# A helical minibinder against a Paraprevotella DNA alkylation repair enzyme

The binder covered a mostly helical surface of a DNA alkylation repair enzyme from Paraprevotella, where aspartates and glutamates lay among a few hydrophobic side chains.

The target sequence, possibly a single domain of the enzyme: MVGQASSASEWQDMLSGRLPMREVRACGKCLAYDGMFRDTLYRIMADGDSRMAENAAWIFTYADTDLLPSLPPHYVDTWMERAMDTRSETLRRLLLTLISRSVLPHPFRTDFLDYCLIGMSSSRYPYSVRALCMKLAYKLCLPHPELLDELKSNLEIMEPDLLPPSLRSVRCRVMVGIVSQKRG

The starting design, a 69-residue minibinder that met this surface with two helices: MSEEQRRRQERLGRLEGALLRARAAAARRAEAVDEAGDSPRLERARRNLQIRIDSLDEQIAETREELRQ

The two are predicted to dock like this:
Amino acid sequence: MVGQASSASEWQDMLSGRLPMREVRACGKCLAYDGMFRDTLYRIMADGDSRMAENAAWIFTYADTDLLPSLPPHYVDTWMERAMDTRSETLRRLLLTLISRSVLPHPFRTDFLDYCLIGMSSSRYPYSVRALCMKLAYKLCLPHPELLDELKSNLEIMEPDLLPPSLRSVRCRVMVGIVSQKRG
Amino acid sequence: MSEEQRRRQERLGRLEGALLRARAAAARRAEAVDEAGDSPRLERARRNLQIRIDSLDEQIAETREELRQ
């Protein structure tokens, strides 16, 4: 219940269970103006078990549009680390979604780029995660023409007729974006 | 040559190009690790890139086998 949780321990107890959608949305709206709550959820995403981290990340996906780009860079660094390490498919997808809506940290994270390049082609990942990997690879490569050439080569080896429609659409959009960016 | 063989030959060319780019990137990662010393993020980048290279090698070998048939 979204009540008067007065400590991190009480939030951890609430986040261990099933949250109804209405509660998730209400908590998301609070993130912009309750810094203590925001930091508590961040710590749970960093160090909590998968269920609590999933719920915390889920709440963050309902944050106001302007919040995620305004967060300290170490939030996004932590999300990248956990997304690469987690065995939870749900948590991975939620964290990649949050990263995709955030300002990417500087300096550039080469390990995360290579992770995305692996993931966009990995048959072990759900289509939604593969799509997020493509979008994130593009966002990471965008400032660097040499990296855009590498991304283009990796997309060109895919066989589009064998991709599901959703993934084919994302691939096509990224390919169009690369052509536009090369100032050619 | 059949149209299917032509398509496979074109795909092989794209795979070989991607492999050359991945190997060039691996050389850059190795140089960065040597210059930076121990860096867990750079070591992860090396491992991830090697996974990509191994996958490309496998796809190239598979495509070459298909072209023999």

All the structures and binding effects described here were predicted by computation, and none was measured. A script chose the swaps, and each mutant was built from and compared with the incumbent, the best design up to that point.

## 1. Positions 29, 45 and 52

The first mutant combined R to K at position 29, A to T at 45 and R to F at 52. R29, on the binder's first helix, had paired with target D114 and touched T110. On the second helix, A45 had sat against target T110 and D111, while R52 had formed salt bridges with D114 and E150 and lain across L117 and I118.

Predicted affinity fell sharply. No reliable binding pose emerged, and the loss could not be assigned to any one swap.

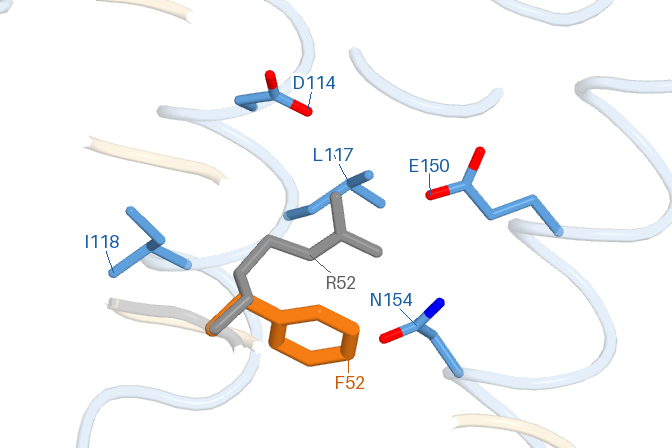
R to F at position 52, overlaid on the earlier pose, with the old side chain gray, the new one orange and target D114, L117, I118 and E150 blue. Here and below, any dashes link polar atoms that lie close in one sampled model; the discussion ignores those that don't recur across predictions.

## 2. Positions 11, 29 and 41

Next came R to P at position 11, R to L at 29 and R to P at 41. These binder arginines had all paired with target acids: R11 with E159, R29 with D114, and R41 with D77 and E81.

The modelled interface deteriorated, leaving the binder's placement uncertain. Lost charge may have contributed, as may proline's tendency to break helices.

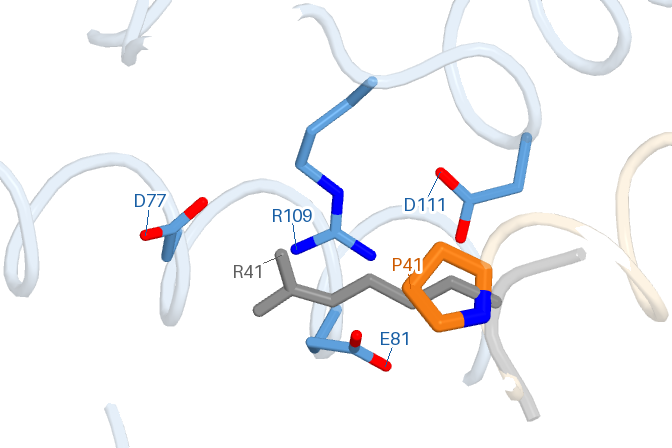
R to P at position 41, overlaid on the earlier pose, near target D77, E81 and R109.

## 3. Positions 15, 44 and 51

This mutant carried L to S at position 15, R to V at 44 and I to V at 51. Binder L15 and I51 had rested on target I157 and I118, respectively. R44 had bridged to target E81 and D111 and leaned on M84.

Predicted affinity decreased, and the model gave no dependable pose. Each swap shortened a contacting side chain, so any could have been responsible.

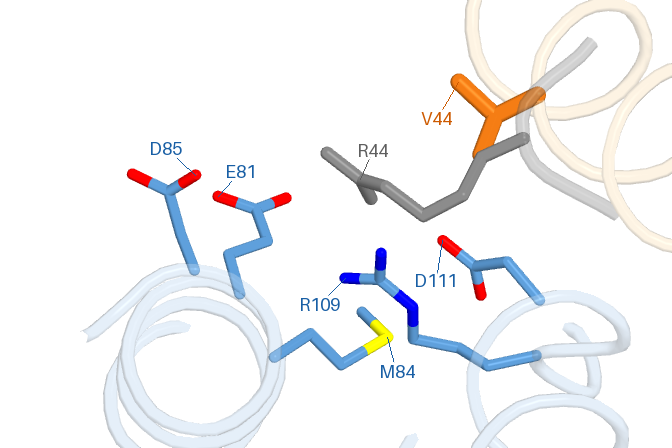
R to V at position 44, with target E81, M84 and D111.

## 4. Position 41

The only swap was R to T at position 41. This second-helix arginine had reached target D77 and E81 while pressing against the similarly charged R109.

The result was a predicted loss, with no settled pose. Attraction to the acids had apparently outweighed any repulsion from R109.

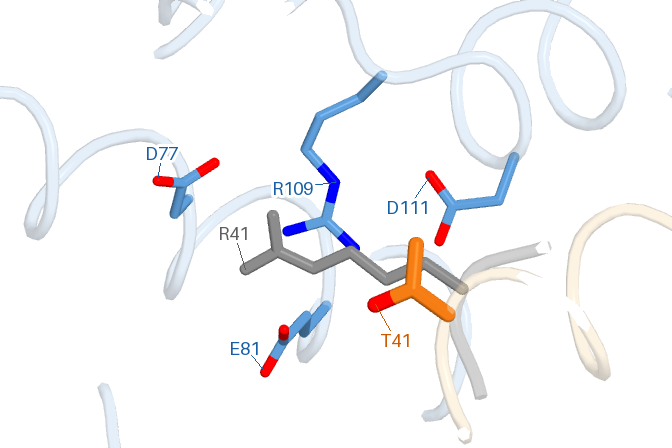
R to T at position 41, with target D77, E81 and R109.

## 5. Position 52

R to Q at position 52 replaced the side chain that had paired with target D114 and E150 and covered L117 and I118.

Predicted affinity fell steeply, and the binder could not be placed with confidence. Glutamine can form hydrogen bonds, but it probably lacked the charge and reach to serve these acids.

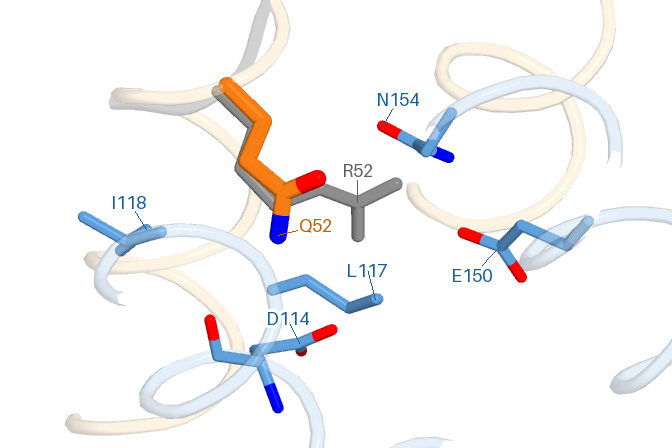
R to Q at position 52, overlaid on the earlier pose, near target D114, I118 and E150.

## 6. Position 41

R to Y at position 41 put an aromatic ring where arginine had met target D77, E81 and R109.

The modelled interface deteriorated, and no clear pose remained. With both small threonine and bulky tyrosine falling short, lost charge seemed a likelier cause than size.

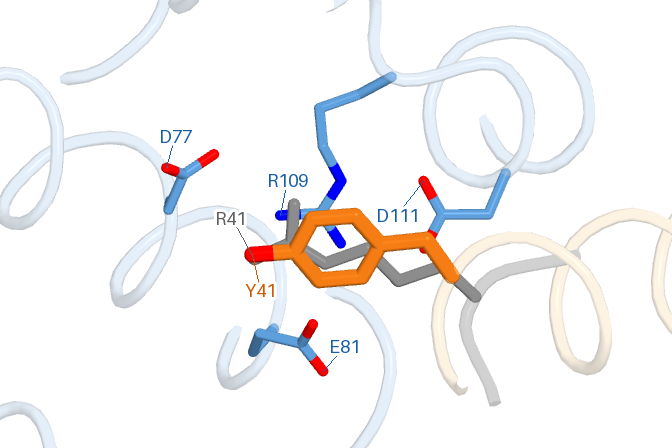
R to Y at position 41, with target D77, E81 and R109.

## 7. Position 29

R to K at position 29 was made alone. The arginine had lain against target T110 and formed a salt bridge with D114.

Predicted affinity decreased. There was no trustworthy pose to inspect, but since lysine kept the charge, arginine's longer reach or broad guanidinium group probably mattered.

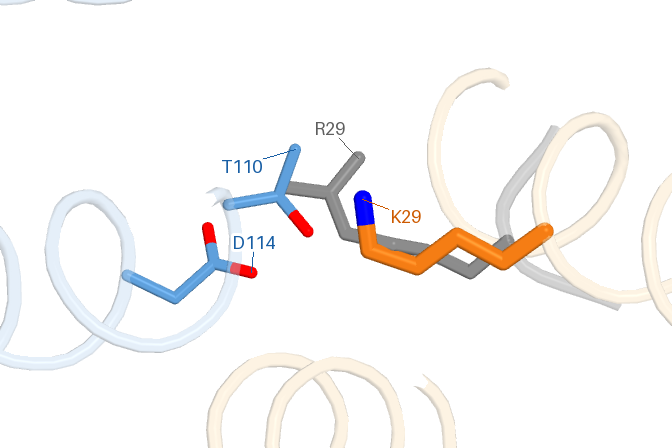
R to K at position 29, with target T110 and D114.

## 8. Positions 21, 29 and 51

The swaps were R to E at position 21, R to M at 29 and I to M at 51. Binder R21 had hydrogen-bonded to target S153, R29 had paired with D114, and I51 had touched I118.

A large predicted loss followed, without a reliable pose. Removing positive charges and adding a negative one plausibly suited this acidic surface poorly, though the effects could not be separated.

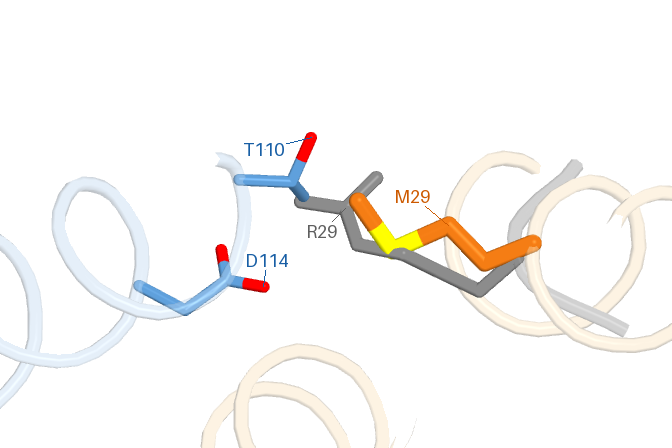
R to M at position 29, overlaid on the earlier pose, near target T110 and D114.

## 9. Positions 29, 44 and 45

Here R to Q at position 29 accompanied R to S at 44 and A to L at 45. The arginines had engaged target D114, E81 and D111, and the alanine had nestled against T110 and D111.

The modelled interface deteriorated severely, and the starting design remained the incumbent. With the pose unresolved, lost salt bridges and crowding by leucine were both possible causes.

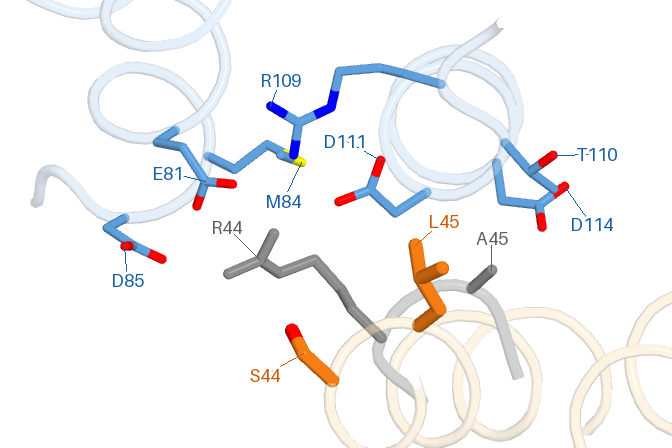
R to S at position 44 and A to L at 45, overlaid on the earlier pose, near target E81, T110 and D111.

## 10. Position 48

N to L at position 48 changed a second-helix residue that had hydrogen-bonded to the backbone of target D111 and touched D114 and I118.

Predicted affinity rose, and this mutant became the incumbent. Leucine gave up the hydrogen bond, kept the contacts with D114 and I118, and also reached target Y115. Nonpolar packing against Y115 and I118 was probably worth more than the polar contact.

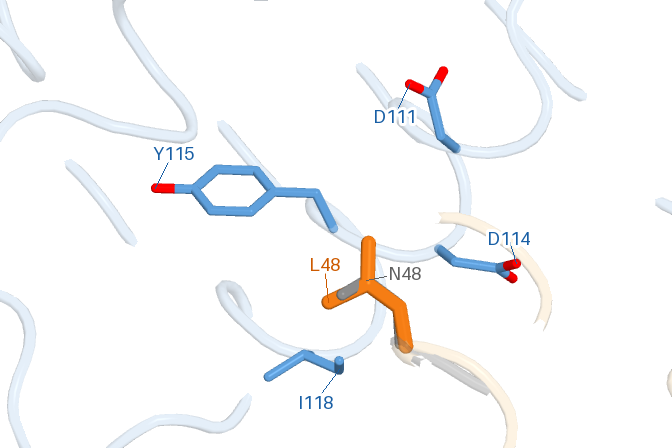
N to L at position 48, with target D111, D114, Y115 and I118.

## 11. Position 49

With L48 in place, the next swap was L to T at position 49, where leucine had only grazed target D114.

The predicted gain was large, and T49 was carried forward. Its hydroxyl formed a hydrogen bond to D114. A small donor likely suited that carboxylate much better than a hydrocarbon side chain had.

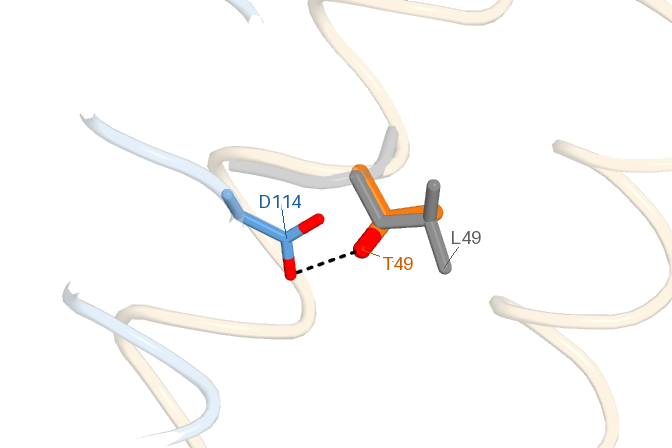
L to T at position 49, with target D114.

## 12. Positions 17, 41 and 66

This mutant combined G to D at position 17, R to K at 41 and E to L at 66. Binder G17 had just brushed target S153, R41 had paired with D77 and E81 while touching R109 and D111, and E66 had made no lasting contact.

The modelled interface improved, and all three swaps entered the incumbent. D17 hydrogen-bonded to target S153, K41 stayed against R109 without the salt bridges, and L66 found no steady partner. Binder R52 also gained packing against D114. The new hydrogen bond, or replacing a flexible glycine within a helix, may have helped, but no swap was tested alone.

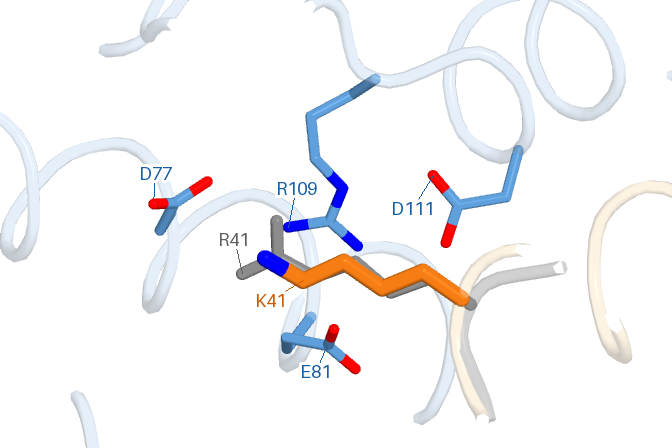
R to K at position 41, with target D77, E81, R109 and D111.

## 13. Position 7

R to N at position 7 altered a first-helix residue that had no persistent contact with the target.

Predicted affinity was essentially unchanged, and the incumbent stayed. Asparagine found no partner either, suggesting that this position lay outside the working interface.

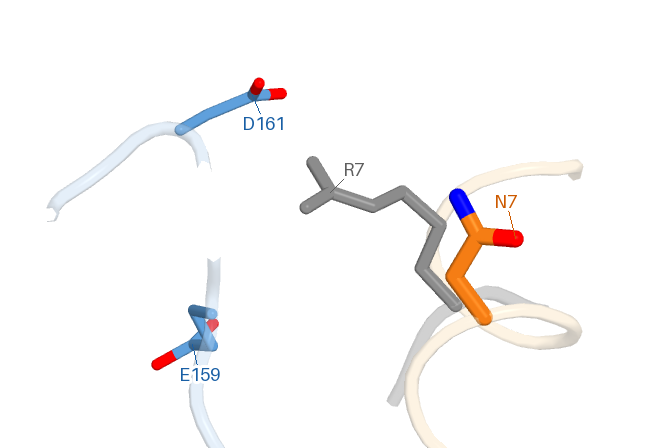
R to N at position 7, with target E159 and D161.

## 14. Positions 5, 13 and 41

Q to E at position 5 and G to A at 13 came with K to R at 41. Neither Q5 nor G13 had steadily touched the target, while K41 had rested against target R109.

Predicted affinity held about level, and the swaps were not kept. E5 and A13 made no stable contacts, while R41 recovered its salt bridges to target D77 and E81. Those bridges brought no evident benefit, hinting that either positive residue could serve here.

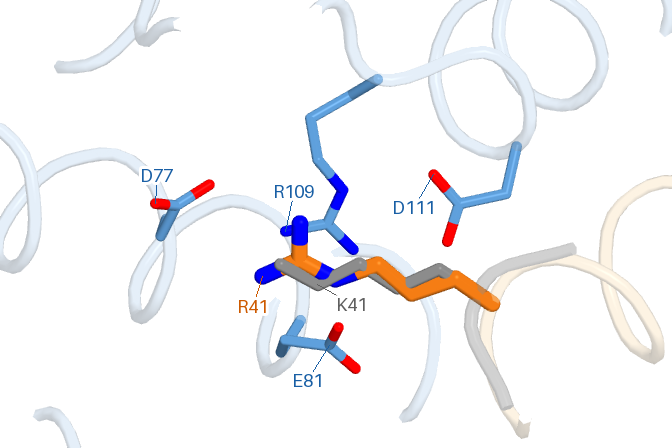
K to R at position 41, with target D77, E81 and R109.

## 15. Positions 13, 41 and 49

G to A at position 13 and K to R at 41 recurred, now with T to L at 49. Binder G13 had lacked a steady partner, K41 had touched target R109, and T49 had hydrogen-bonded to D114.

Predicted affinity fell. R41 regained its salt bridges, but L49 scarcely reached D114, and binder R21 and R52 lost their packing against target D149 and D114, respectively. Position 49 was the likeliest cause, since the other swaps had been tolerated in the previous mutant.

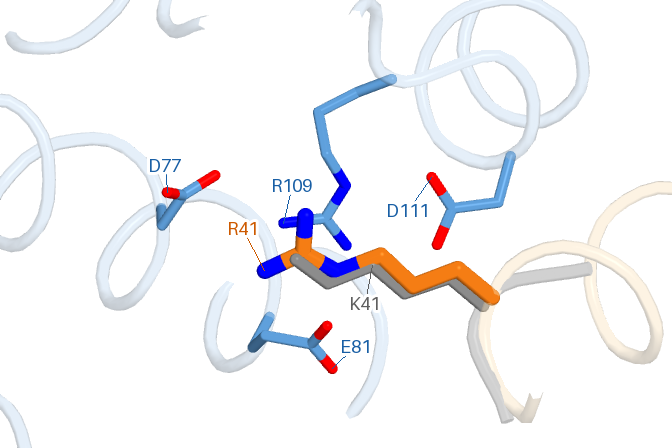
K to R at position 41, with target D77, E81, R109 and D111.

## 16. Position 52

R to Q at position 52 was now made in the current incumbent, where arginine had bridged target D114 and E150 and lain over L117 and I118.

The modelled interface deteriorated sharply. Glutamine kept only the contact with I118, while binder D17 lost its hydrogen bond to S153 and A45 lost touch with T110. R52 thus appeared to help seat both helices.

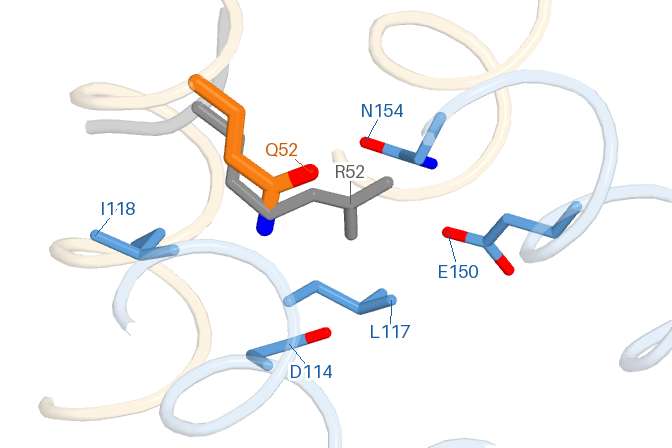
R to Q at position 52, with target D114, L117, I118 and E150.

## 17. Position 49

T to L at position 49, by itself, replaced the threonine that had hydrogen-bonded to target D114.

This brought a predicted loss. Leucine again made only glancing contact with D114, supporting the inference that threonine's advantage came from its hydroxyl.

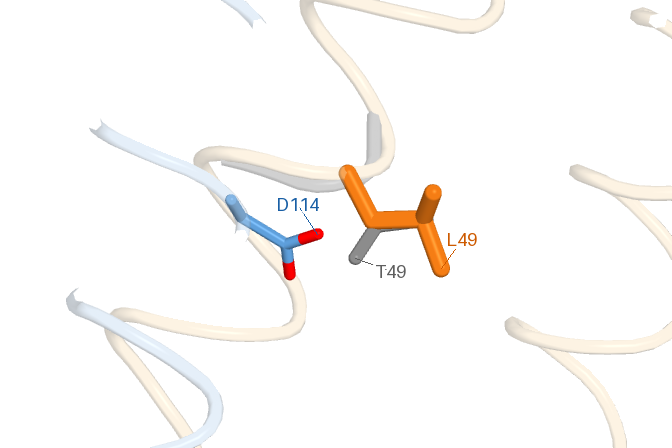
T to L at position 49, with target D114.

## 18. Position 52

R to H at position 52 placed a compact ring where arginine had spanned target D114, L117, I118 and E150.

Predicted affinity decreased greatly. Histidine touched only I118, and the binder shifted. Its R8 gained salt bridges with target E159 and D161, and R11 traded packing against E159 for a hydrogen bond to the E156 backbone, while R14 lost its hold on E156. These new contacts apparently could not compensate for a shorter, mostly neutral residue at 52.

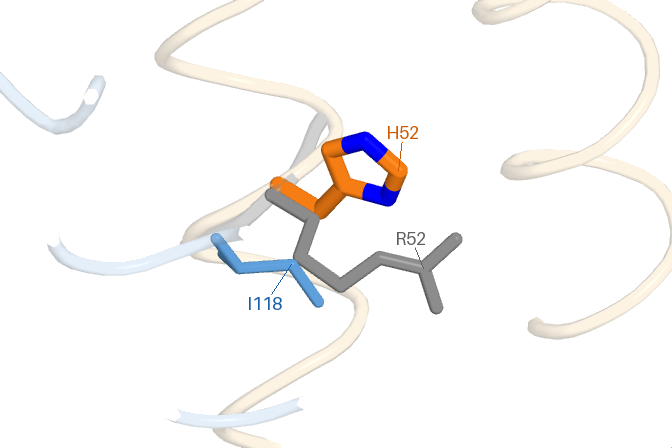
R to H at position 52, with the old binder overlaid on the new pose beside target I118.

## The best design and what the target wants

The best design was mutant 12, with a large predicted gain over the start and a confidently modelled interface. It carried G to D at position 17, R to K at 41, N to L at 48, L to T at 49 and E to L at 66.

Its sequence: MSEEQRRRQERLGRLEDALLRARAAAARRAEAVDEAGDSPKLERARRLTQIRIDSLDEQIAETRELLRQ

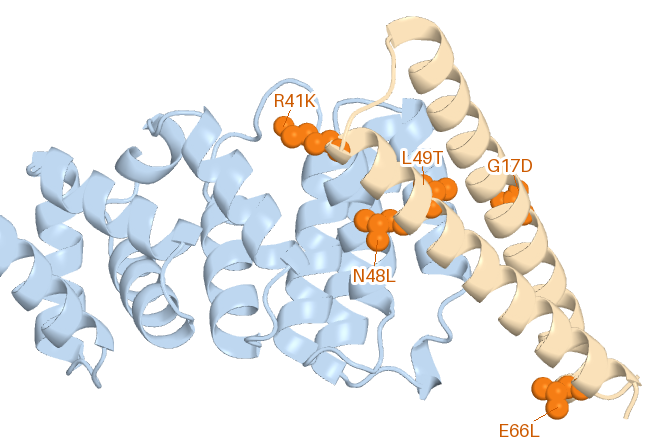
The whole final complex, with the target pale blue, the binder pale orange and side chains that differ from the start as orange spheres.

The predictions favored a binder organized around target D114 and the neighbouring hydrophobic patch of Y115, L117 and I118. That meant arginine at binder position 52 to span D114 and E150, arginine rather than lysine at 29, a small hydrogen-bond donor such as threonine at 49, and nonpolar leucine at 48. Position 41 appeared to want a positive charge, from either lysine or arginine.

Binder R11, R21 and R44 against target acids, D17 against S153, and the packing residues L15, A45 and I51 extended the modelled interface, but they were changed only in combination, so their individual worth remained uncertain. The predictions argued against neutral residues at 41, leucine at 49 and, more tentatively, prolines within the helices. Above all, they disfavored giving up the long, positively charged side chain at 52.